The target is a STAS domain-containing protein.

Target sequence: MLKISVVETHGQRRLVLEGKLAGPWTTEVEKAWRDAGSQLQGRKLIVDLSNVTLISADGKETLVRLMEEGAKFSCGDVLTKHVLKQLAQRDGCKP

Starting nanobody, numbered sequentially along the chain: QVQLQESGGGLVQPGGSLRLSCAASGGTSTTGSMSWVRQAPGEGREWVSSIGTFRGTTFYADSVKGRFTIARDNVKNTLYLLMDSLKSDDTAVYYCAKGGLAGRPETFDHWGQGTQVTVSS

Co-folded model of the target and the binder:
Amino acid sequence: MLKISVVETHGQRRLVLEGKLAGPWTTEVEKAWRDAGSQLQGRKLIVDLSNVTLISADGKETLVRLMEEGAKFSCGDVLTKHVLKQLAQRDGCKP
Amino acid sequence: QVQLQESGGGLVQPGGSLRLSCAASGGTSTTGSMSWVRQAPGEGREWVSSIGTFRGTTFYADSVKGRFTIARDNVKNTLYLLMDSLKSDDTAVYYCAKGGLAGRPETFDHWGQGTQVTVSS
């Protein structure tokens, strides 16, 4: 189960993912990413992985596609930092 | 300061080919997200192509897909756009840009000065 939400703050639109990035939910993440990227009106777009607890192989492929489209990520723990570092072959999280 | 300088534009006949270059200098590099954008006279900017930061995935506007190729040489700090099968509709000033989200020029951080491409018989 993955919860996907959009939070608007000063200067940022955050695509917040919570739970397991796996299975059928990866398609929903890609759709939400494209929707969130429209009409940014000068906001920065951040994909927030702070509450992601598991990333499957399909989930990793989804993150790579977002990375290549220019996505920026916020990470909450060692698991997500490690995964993004492996996928980006360097530090992939915003501080 | 980030400096991007396009070159390689010129006059070419329909069906012809041209290679644009974008040289990065001033401590910058082409290793990040890089894009080509064009602007025809009296029109808004149109995104053409991008190449991704990490895996070098290429993205193209439908109007150029199959005819244009984006490439990057990080040793030379140079971004390329190979343009084949040129049409009069391709006439524009071509800019390279760094950063931002693929396909969304309003998000790009740094821009070059542009090079003119004219496709005319």

All structures and outcomes below are computed predictions, and none has been verified by experiment.

## Step 1: F59K and A102S

The binder's F59, in CDR2, lay against target E68 and E69, while A102 in CDR3 shared a backbone hydrogen bond with E69. The replacements evaluated were F59K and A102S, and the result was a looser predicted binder than its parent, the best design so far. The variant could not be placed reliably on the target, leaving the cause open.

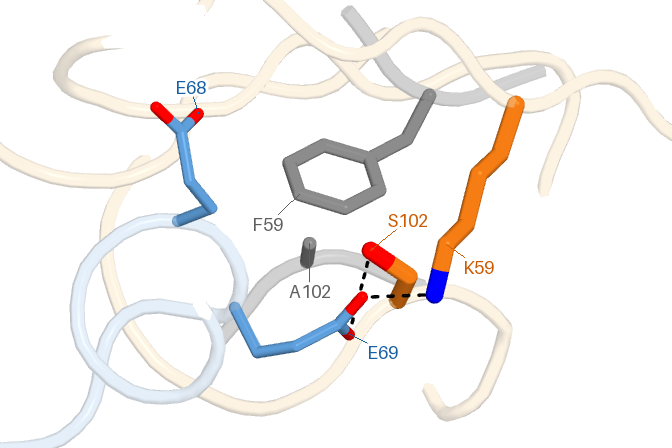
F59K and A102S beside target E68 and E69, with old side chains in gray, new ones in orange and target residues in blue. Each close-up shows one of several predicted models, with close polar atoms joined by dashes; the discussion ignores those that don't recur across predictions.

## Step 2: A102R

This step changed only the alanine bonded to the backbone of target E69. With A102R in place, the modelled binder appeared to underperform the parent. No trustworthy pose emerged, but arginine may have been too bulky for such a close approach, despite the nearby negative charge.

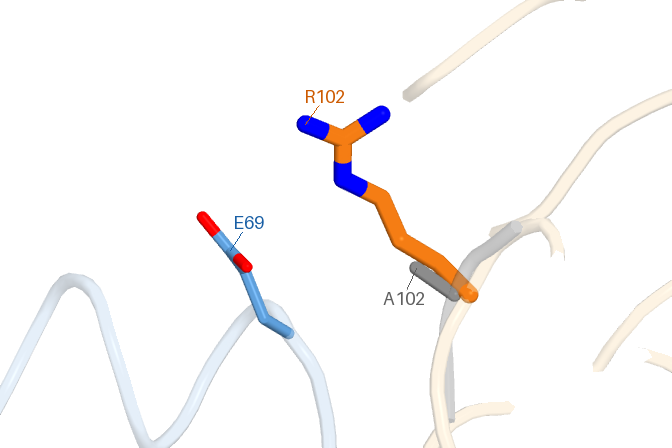
A102R next to target E69.

## Step 3: F54K and T57E

In CDR2, F54 touched target M67, A88 and R90, and both F54 and T57 hydrogen-bonded to target E68. Given F54K and T57E, the variant was expected to fall far short of the parent. Its placement was uncertain. Losing a hydrophobic contact or bringing an acid up to E68 could each have been costly.

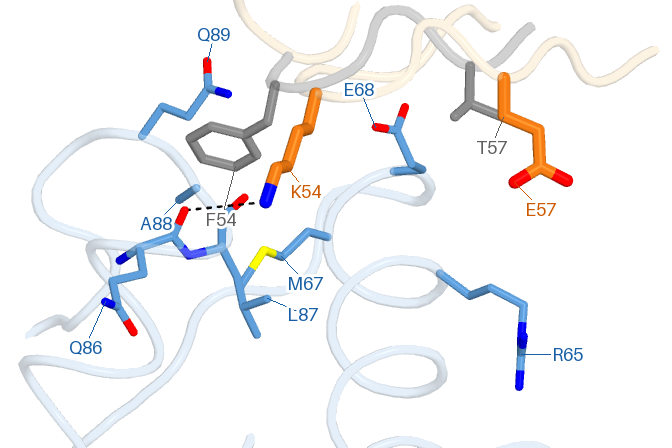
F54K and T57E near target M67, E68 and A88.

## Step 4: G52E and R104F

G52 in CDR2 grazed target E68, while R104 in CDR3 rested on target G37 and S38, hydrogen-bonding to the G37 backbone. Together, G52E and R104F greatly weakened predicted binding. Without a dependable pose, chemistry offered two guesses: glutamate might repel E68, and a phenylalanine side chain cannot supply arginine's hydrogen bond.

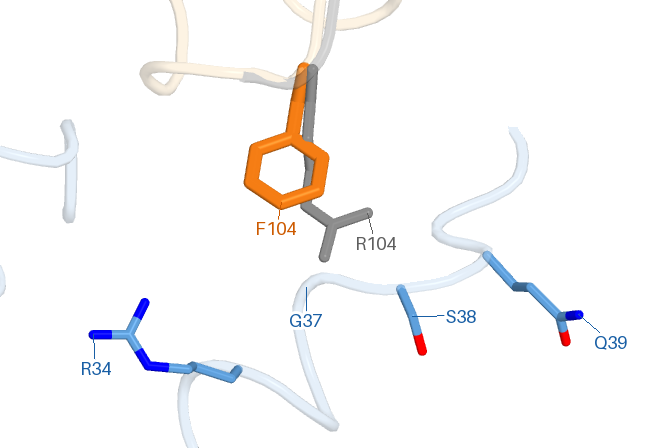
R104F, overlaid on the parent's pose, near target G37 and S38.

## Step 5: T53Y and F59Y

Two CDR2 residues became tyrosine: T53, which brushed target E68 and R90, and F59, which leaned on target E68 and E69. Predicted binding after T53Y and F59Y was tentatively reduced. The variant had no clear pose, so neither tyrosine could be singled out.

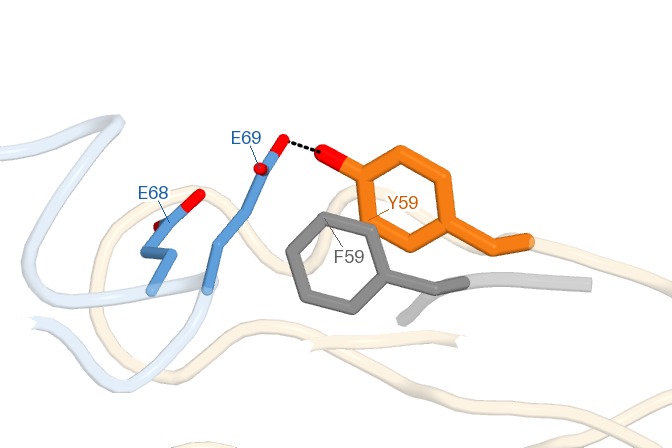
F59Y beside target E68 and E69.

## Step 6: F54L and D109E

The binder's F54 sat against target M67, A88 and R90, and D109 in CDR3 hardly reached target K44. With F54L and D109E installed, the binder was predicted to prove superior, and it became the parent.

L54 kept the M67 and A88 contacts and its backbone bond to target E68, while E109 formed a salt bridge with target K72. Glutamate's extra reach may have helped, as may leucine's smaller hydrophobic shape, but their effects were not separated.

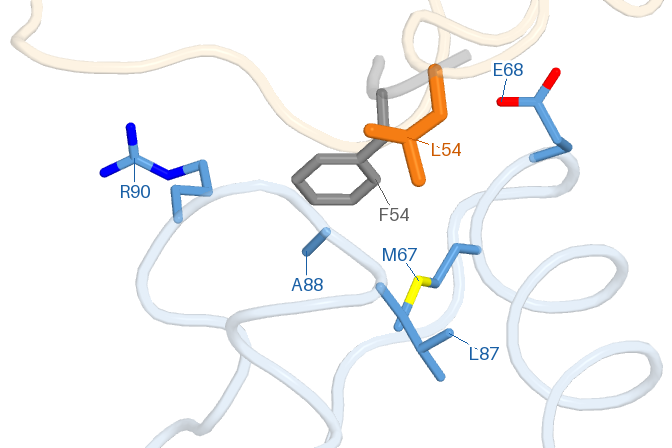
F54L among target M67, E68, A88 and R90.

## Step 7: S29R and S33V

In CDR1, S29 hydrogen-bonded to target R90, and S33 skimmed target E68. The pair under evaluation was S29R and S33V, and it gave a tighter predicted binder than the parent. Both replacements were carried forward.

R29 now lay along R90, and V33 packed against target E69. Valine plausibly filled space beside that glutamate's carbon chain, though the gain could have come from either replacement.

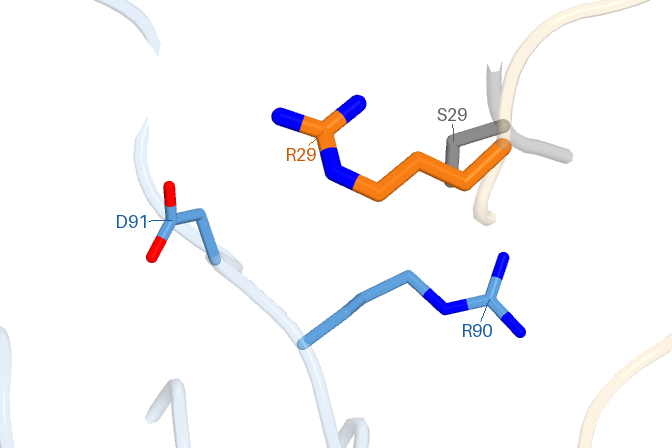
S29R near target R90 and D91.

## Step 8: G56N and G100T

G56 in CDR2 made a backbone hydrogen bond to target E68, and G100 in CDR3 lightly touched target E69 and G70. With G56N and G100T in place, the modelled binder appeared to trail the parent badly. No reliable complex was found. Glycine permits tight turns and close approaches, which a side chain at either site might have disrupted.

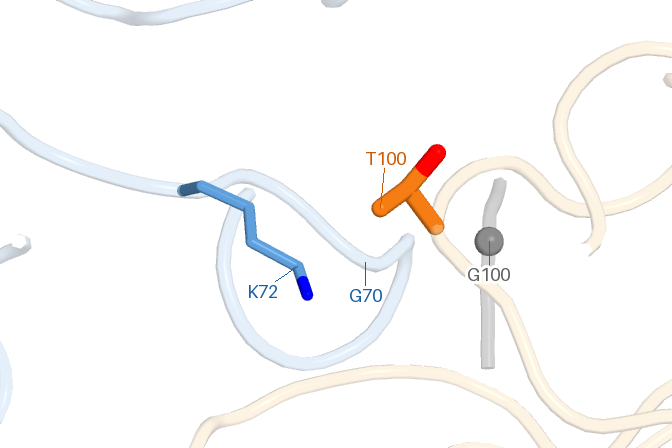
G100T near target G70 and K72.

## Step 9: T53H and G100Y

The binder's T53 made only glancing contact with target E68, as did G100 with target E69 and G70. Given T53H and G100Y, the variant was expected to bind far less well than the parent. Its pose was unresolved, but a second large loss involving G100 hinted that this position needed to stay small.

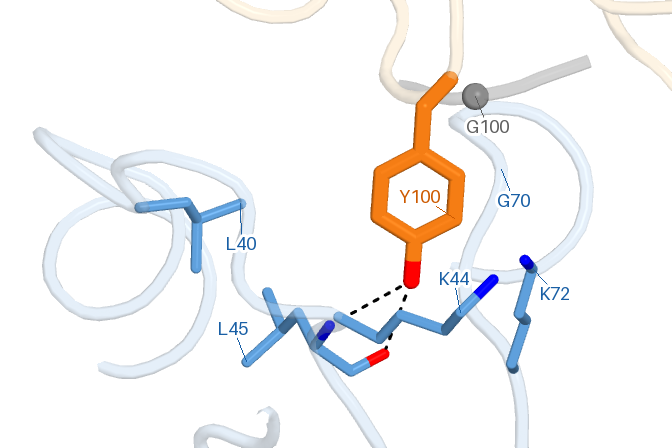
G100Y with target L40, K44, L45, G70 and K72.

## Step 10: A102H

In this parent, the binder's A102 both hydrogen-bonded to target E69 and packed against it. A102H weakened predicted binding.

H102 kept both interactions. Elsewhere, binder T53 gained a backbone bond to target E68, and binder R104 lost its packing against target G37. As with arginine, a side chain larger than alanine may have unsettled CDR3.

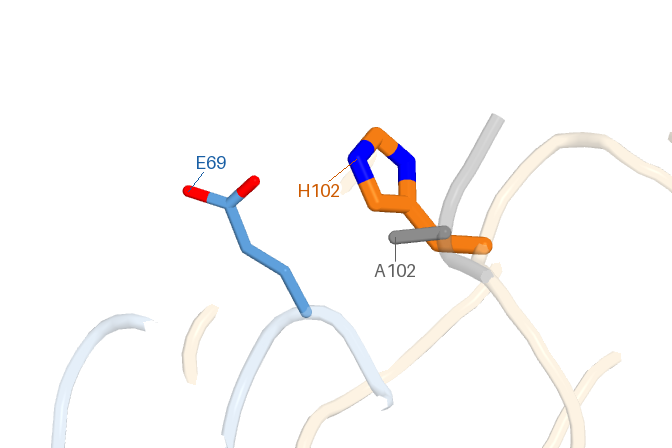
A102H beside target E69.

## Step 11: L54R and G100N

The binder's L54 nestled against target M67 and A88, while G100 just reached target E69 and G70. Computed binding after L54R and G100N was sharply, if tentatively, reduced. There was no convincing pose to inspect. Charge at a hydrophobic contact and another loss of G100 were both plausible causes.

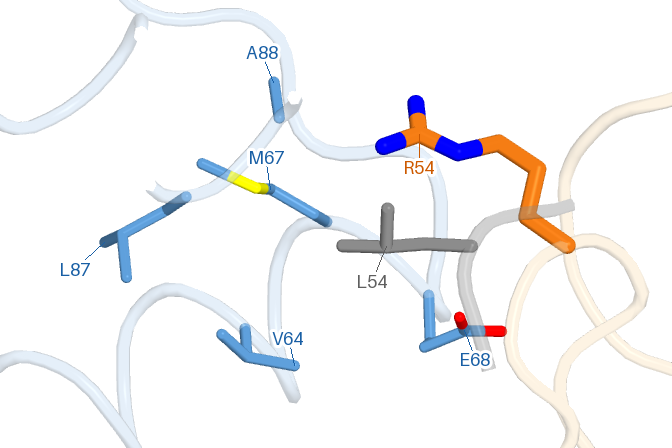
L54R near target V64, M67 and A88.

## Step 12: V33R

V33 in CDR1 rested against target E69. With V33R installed, the binder was predicted to prove far inferior to the parent. It could not be positioned with confidence. Arginine might seem a natural partner for glutamate, but a site that accommodated serine and valine probably lacked room for it.

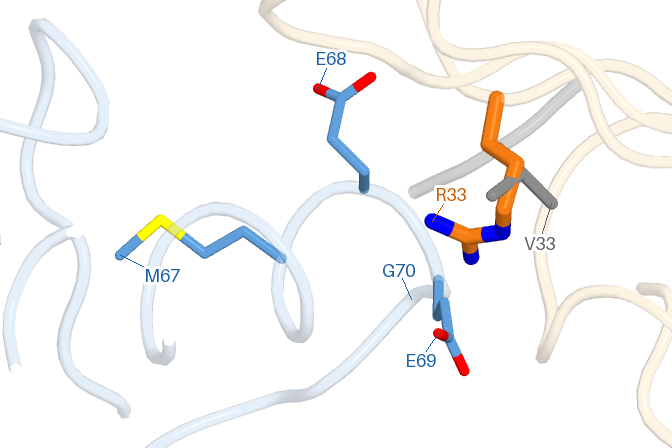
V33R beside target M67, E68, E69 and G70.

## Step 13: T31W and L54H

T31 in CDR1 grazed target G70 and R90, and binder L54 contacted target M67 and A88. Here T31W and L54H were evaluated, and the result was a looser predicted binder than the parent.

W31 found no lasting contact. H54 retained A88 and the backbone bond to target E68 but lost M67, suggesting that a polar ring suited the methionine less well than leucine did. The tryptophan may also have contributed.

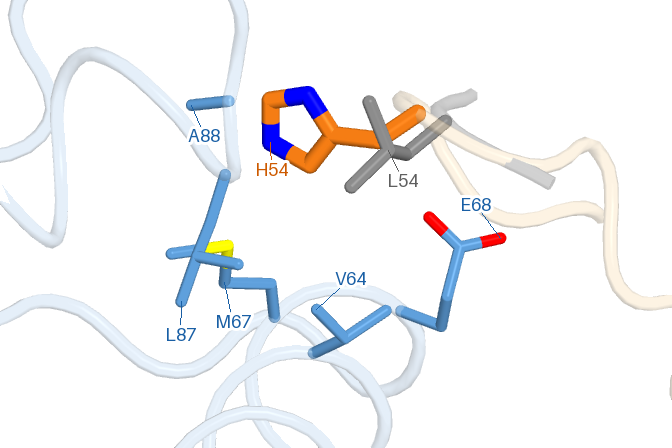
L54H among target M67, E68 and A88.

## Step 14: G56H and T107S

The binder's G56 bonded through its backbone to target E68, and T107 in CDR3 brushed target L40. With G56H and T107S in place, the modelled binder appeared to roughly match the parent, which was retained.

H56 preserved the bond, and S107 had no stable contact. A backbone interaction can survive a change of side chain, and this tolerance made G100T the likelier culprit in step 8.

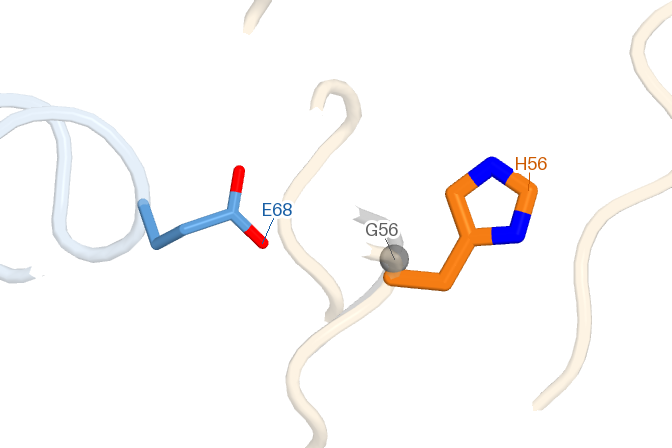
G56H next to target E68.

## Step 15: R55K and F59Y

R55 in CDR2 formed a salt bridge with target E61 and lay across target V64 and E68, while binder F59 touched target E69. Given R55K and F59Y, the variant was expected to fall well below the parent in binding. No credible pose was obtained. Lysine keeps the charge but lacks arginine's broad hydrogen-bonding tip, which may have mattered, although F59Y had also featured in an earlier loss.

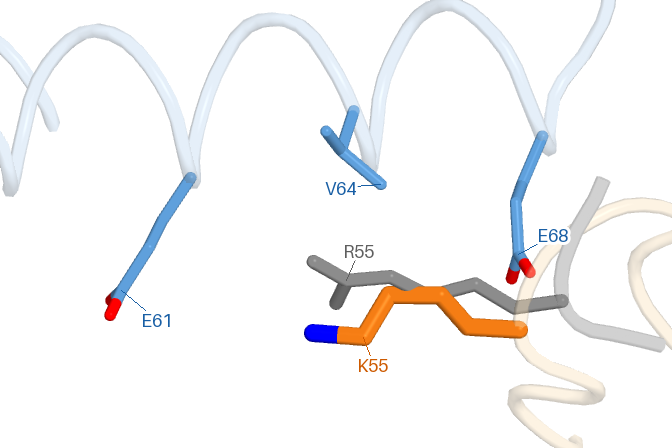
R55K with target E61, V64 and E68.

## Step 16: R29S and L101F

The binder's R29 lay against target R90, and L101 in CDR3 against target W33 and G70. Combining the reversion R29S with L101F greatly weakened predicted binding.

S29 had no steady partner. F101 kept leucine's contacts and added target L40 and L45, but binder A102 stopped packing against target E69. The larger ring may have displaced its neighbor, or losing R29 may have done the damage.

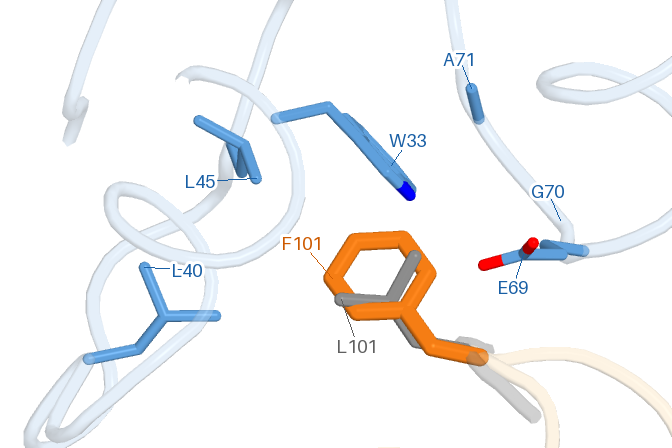
L101F among target W33, L40, L45 and G70.

## Step 17: T53L

T53 in CDR2 only skimmed target E68. Predicted binding after T53L was tentatively improved, and the variant became the parent. L53 touched E68 just as lightly, so the contacts did not explain the gain.

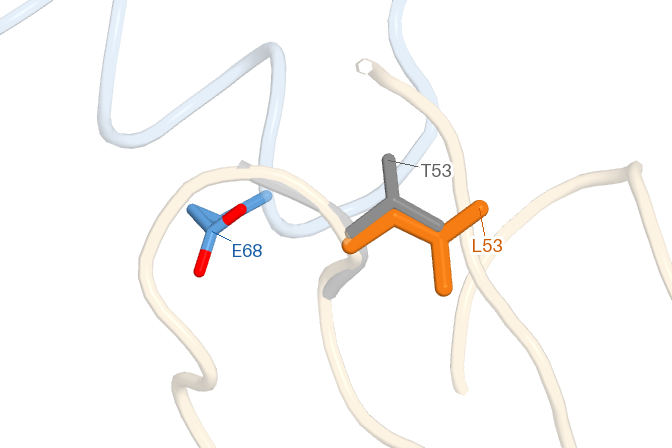
T53L beside target E68.

## Step 18: T30W and L101N

T30 in CDR1 hydrogen-bonded to the backbone of target A88, and binder L101 pressed against target W33 and G70. With T30W and L101N installed, the binder was predicted to prove much inferior to the parent.

W30 made no persistent contact. N101 still touched W33 and gained a hydrogen bond to the G70 backbone. That bond apparently could not offset losing threonine's bond, leucine's hydrophobic surface, or both.

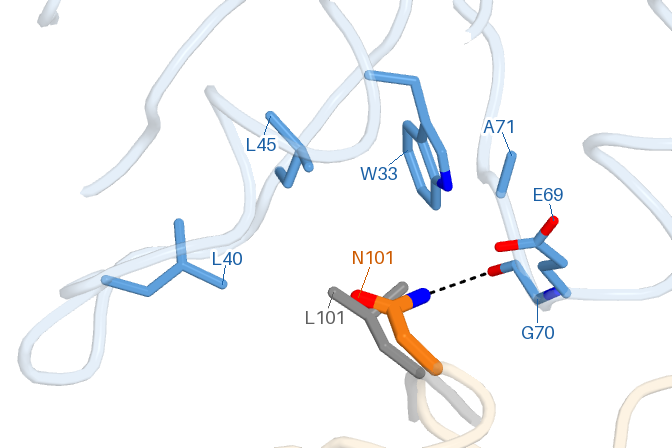
L101N near target W33 and G70.

## What the predictions favor

The best design came from step 17 and carried S29R, S33V, T53L, F54L and D109E. It was predicted to bind far better than the start, with moderate confidence in its interface.

Final sequence: QVQLQESGGGLVQPGGSLRLSCAASGGTRTTGVMSWVRQAPGEGREWVSSIGLLRGTTFYADSVKGRFTIARDNVKNTLYLLMDSLKSDDTAVYYCAKGGLAGRPETFEHWGQGTQVTVSS

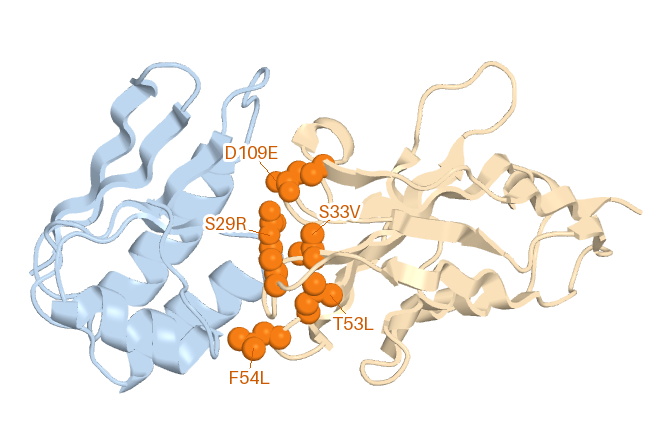
The final complex, with the target in pale blue, the binder in pale orange and side chains that differ from the start as orange spheres.

The modelled interface centered on target E68 and E69, at the end of a helix. Binder residues 54 to 57 held E68 through backbone hydrogen bonds, while V33, F59 and A102 gathered around E69. Farther out, binder R55 and E109 formed salt bridges with target E61 and K72, and binder T30 and R104 bonded to the backbones of target A88 and G37.

On the binder, the predictions favor modest hydrophobic side chains: valine at 33, leucine at 53, 54 and 101, and alanine at 102. They also favor keeping G100, F59 and the outer polar contacts. Only T53L was isolated as a gain, and some contacts shifted: in the final model, L54 kept only its backbone bond, and R29 sat near the like charge of target K72.

The predictions argue against bulk at binder positions 33 and 102, where arginine lost ground despite the neighboring glutamate. Less certainly, since those replacements came in pairs, they discourage polar or charged residues at 54, any side chain at 100, and an aromatic or polar residue at 101.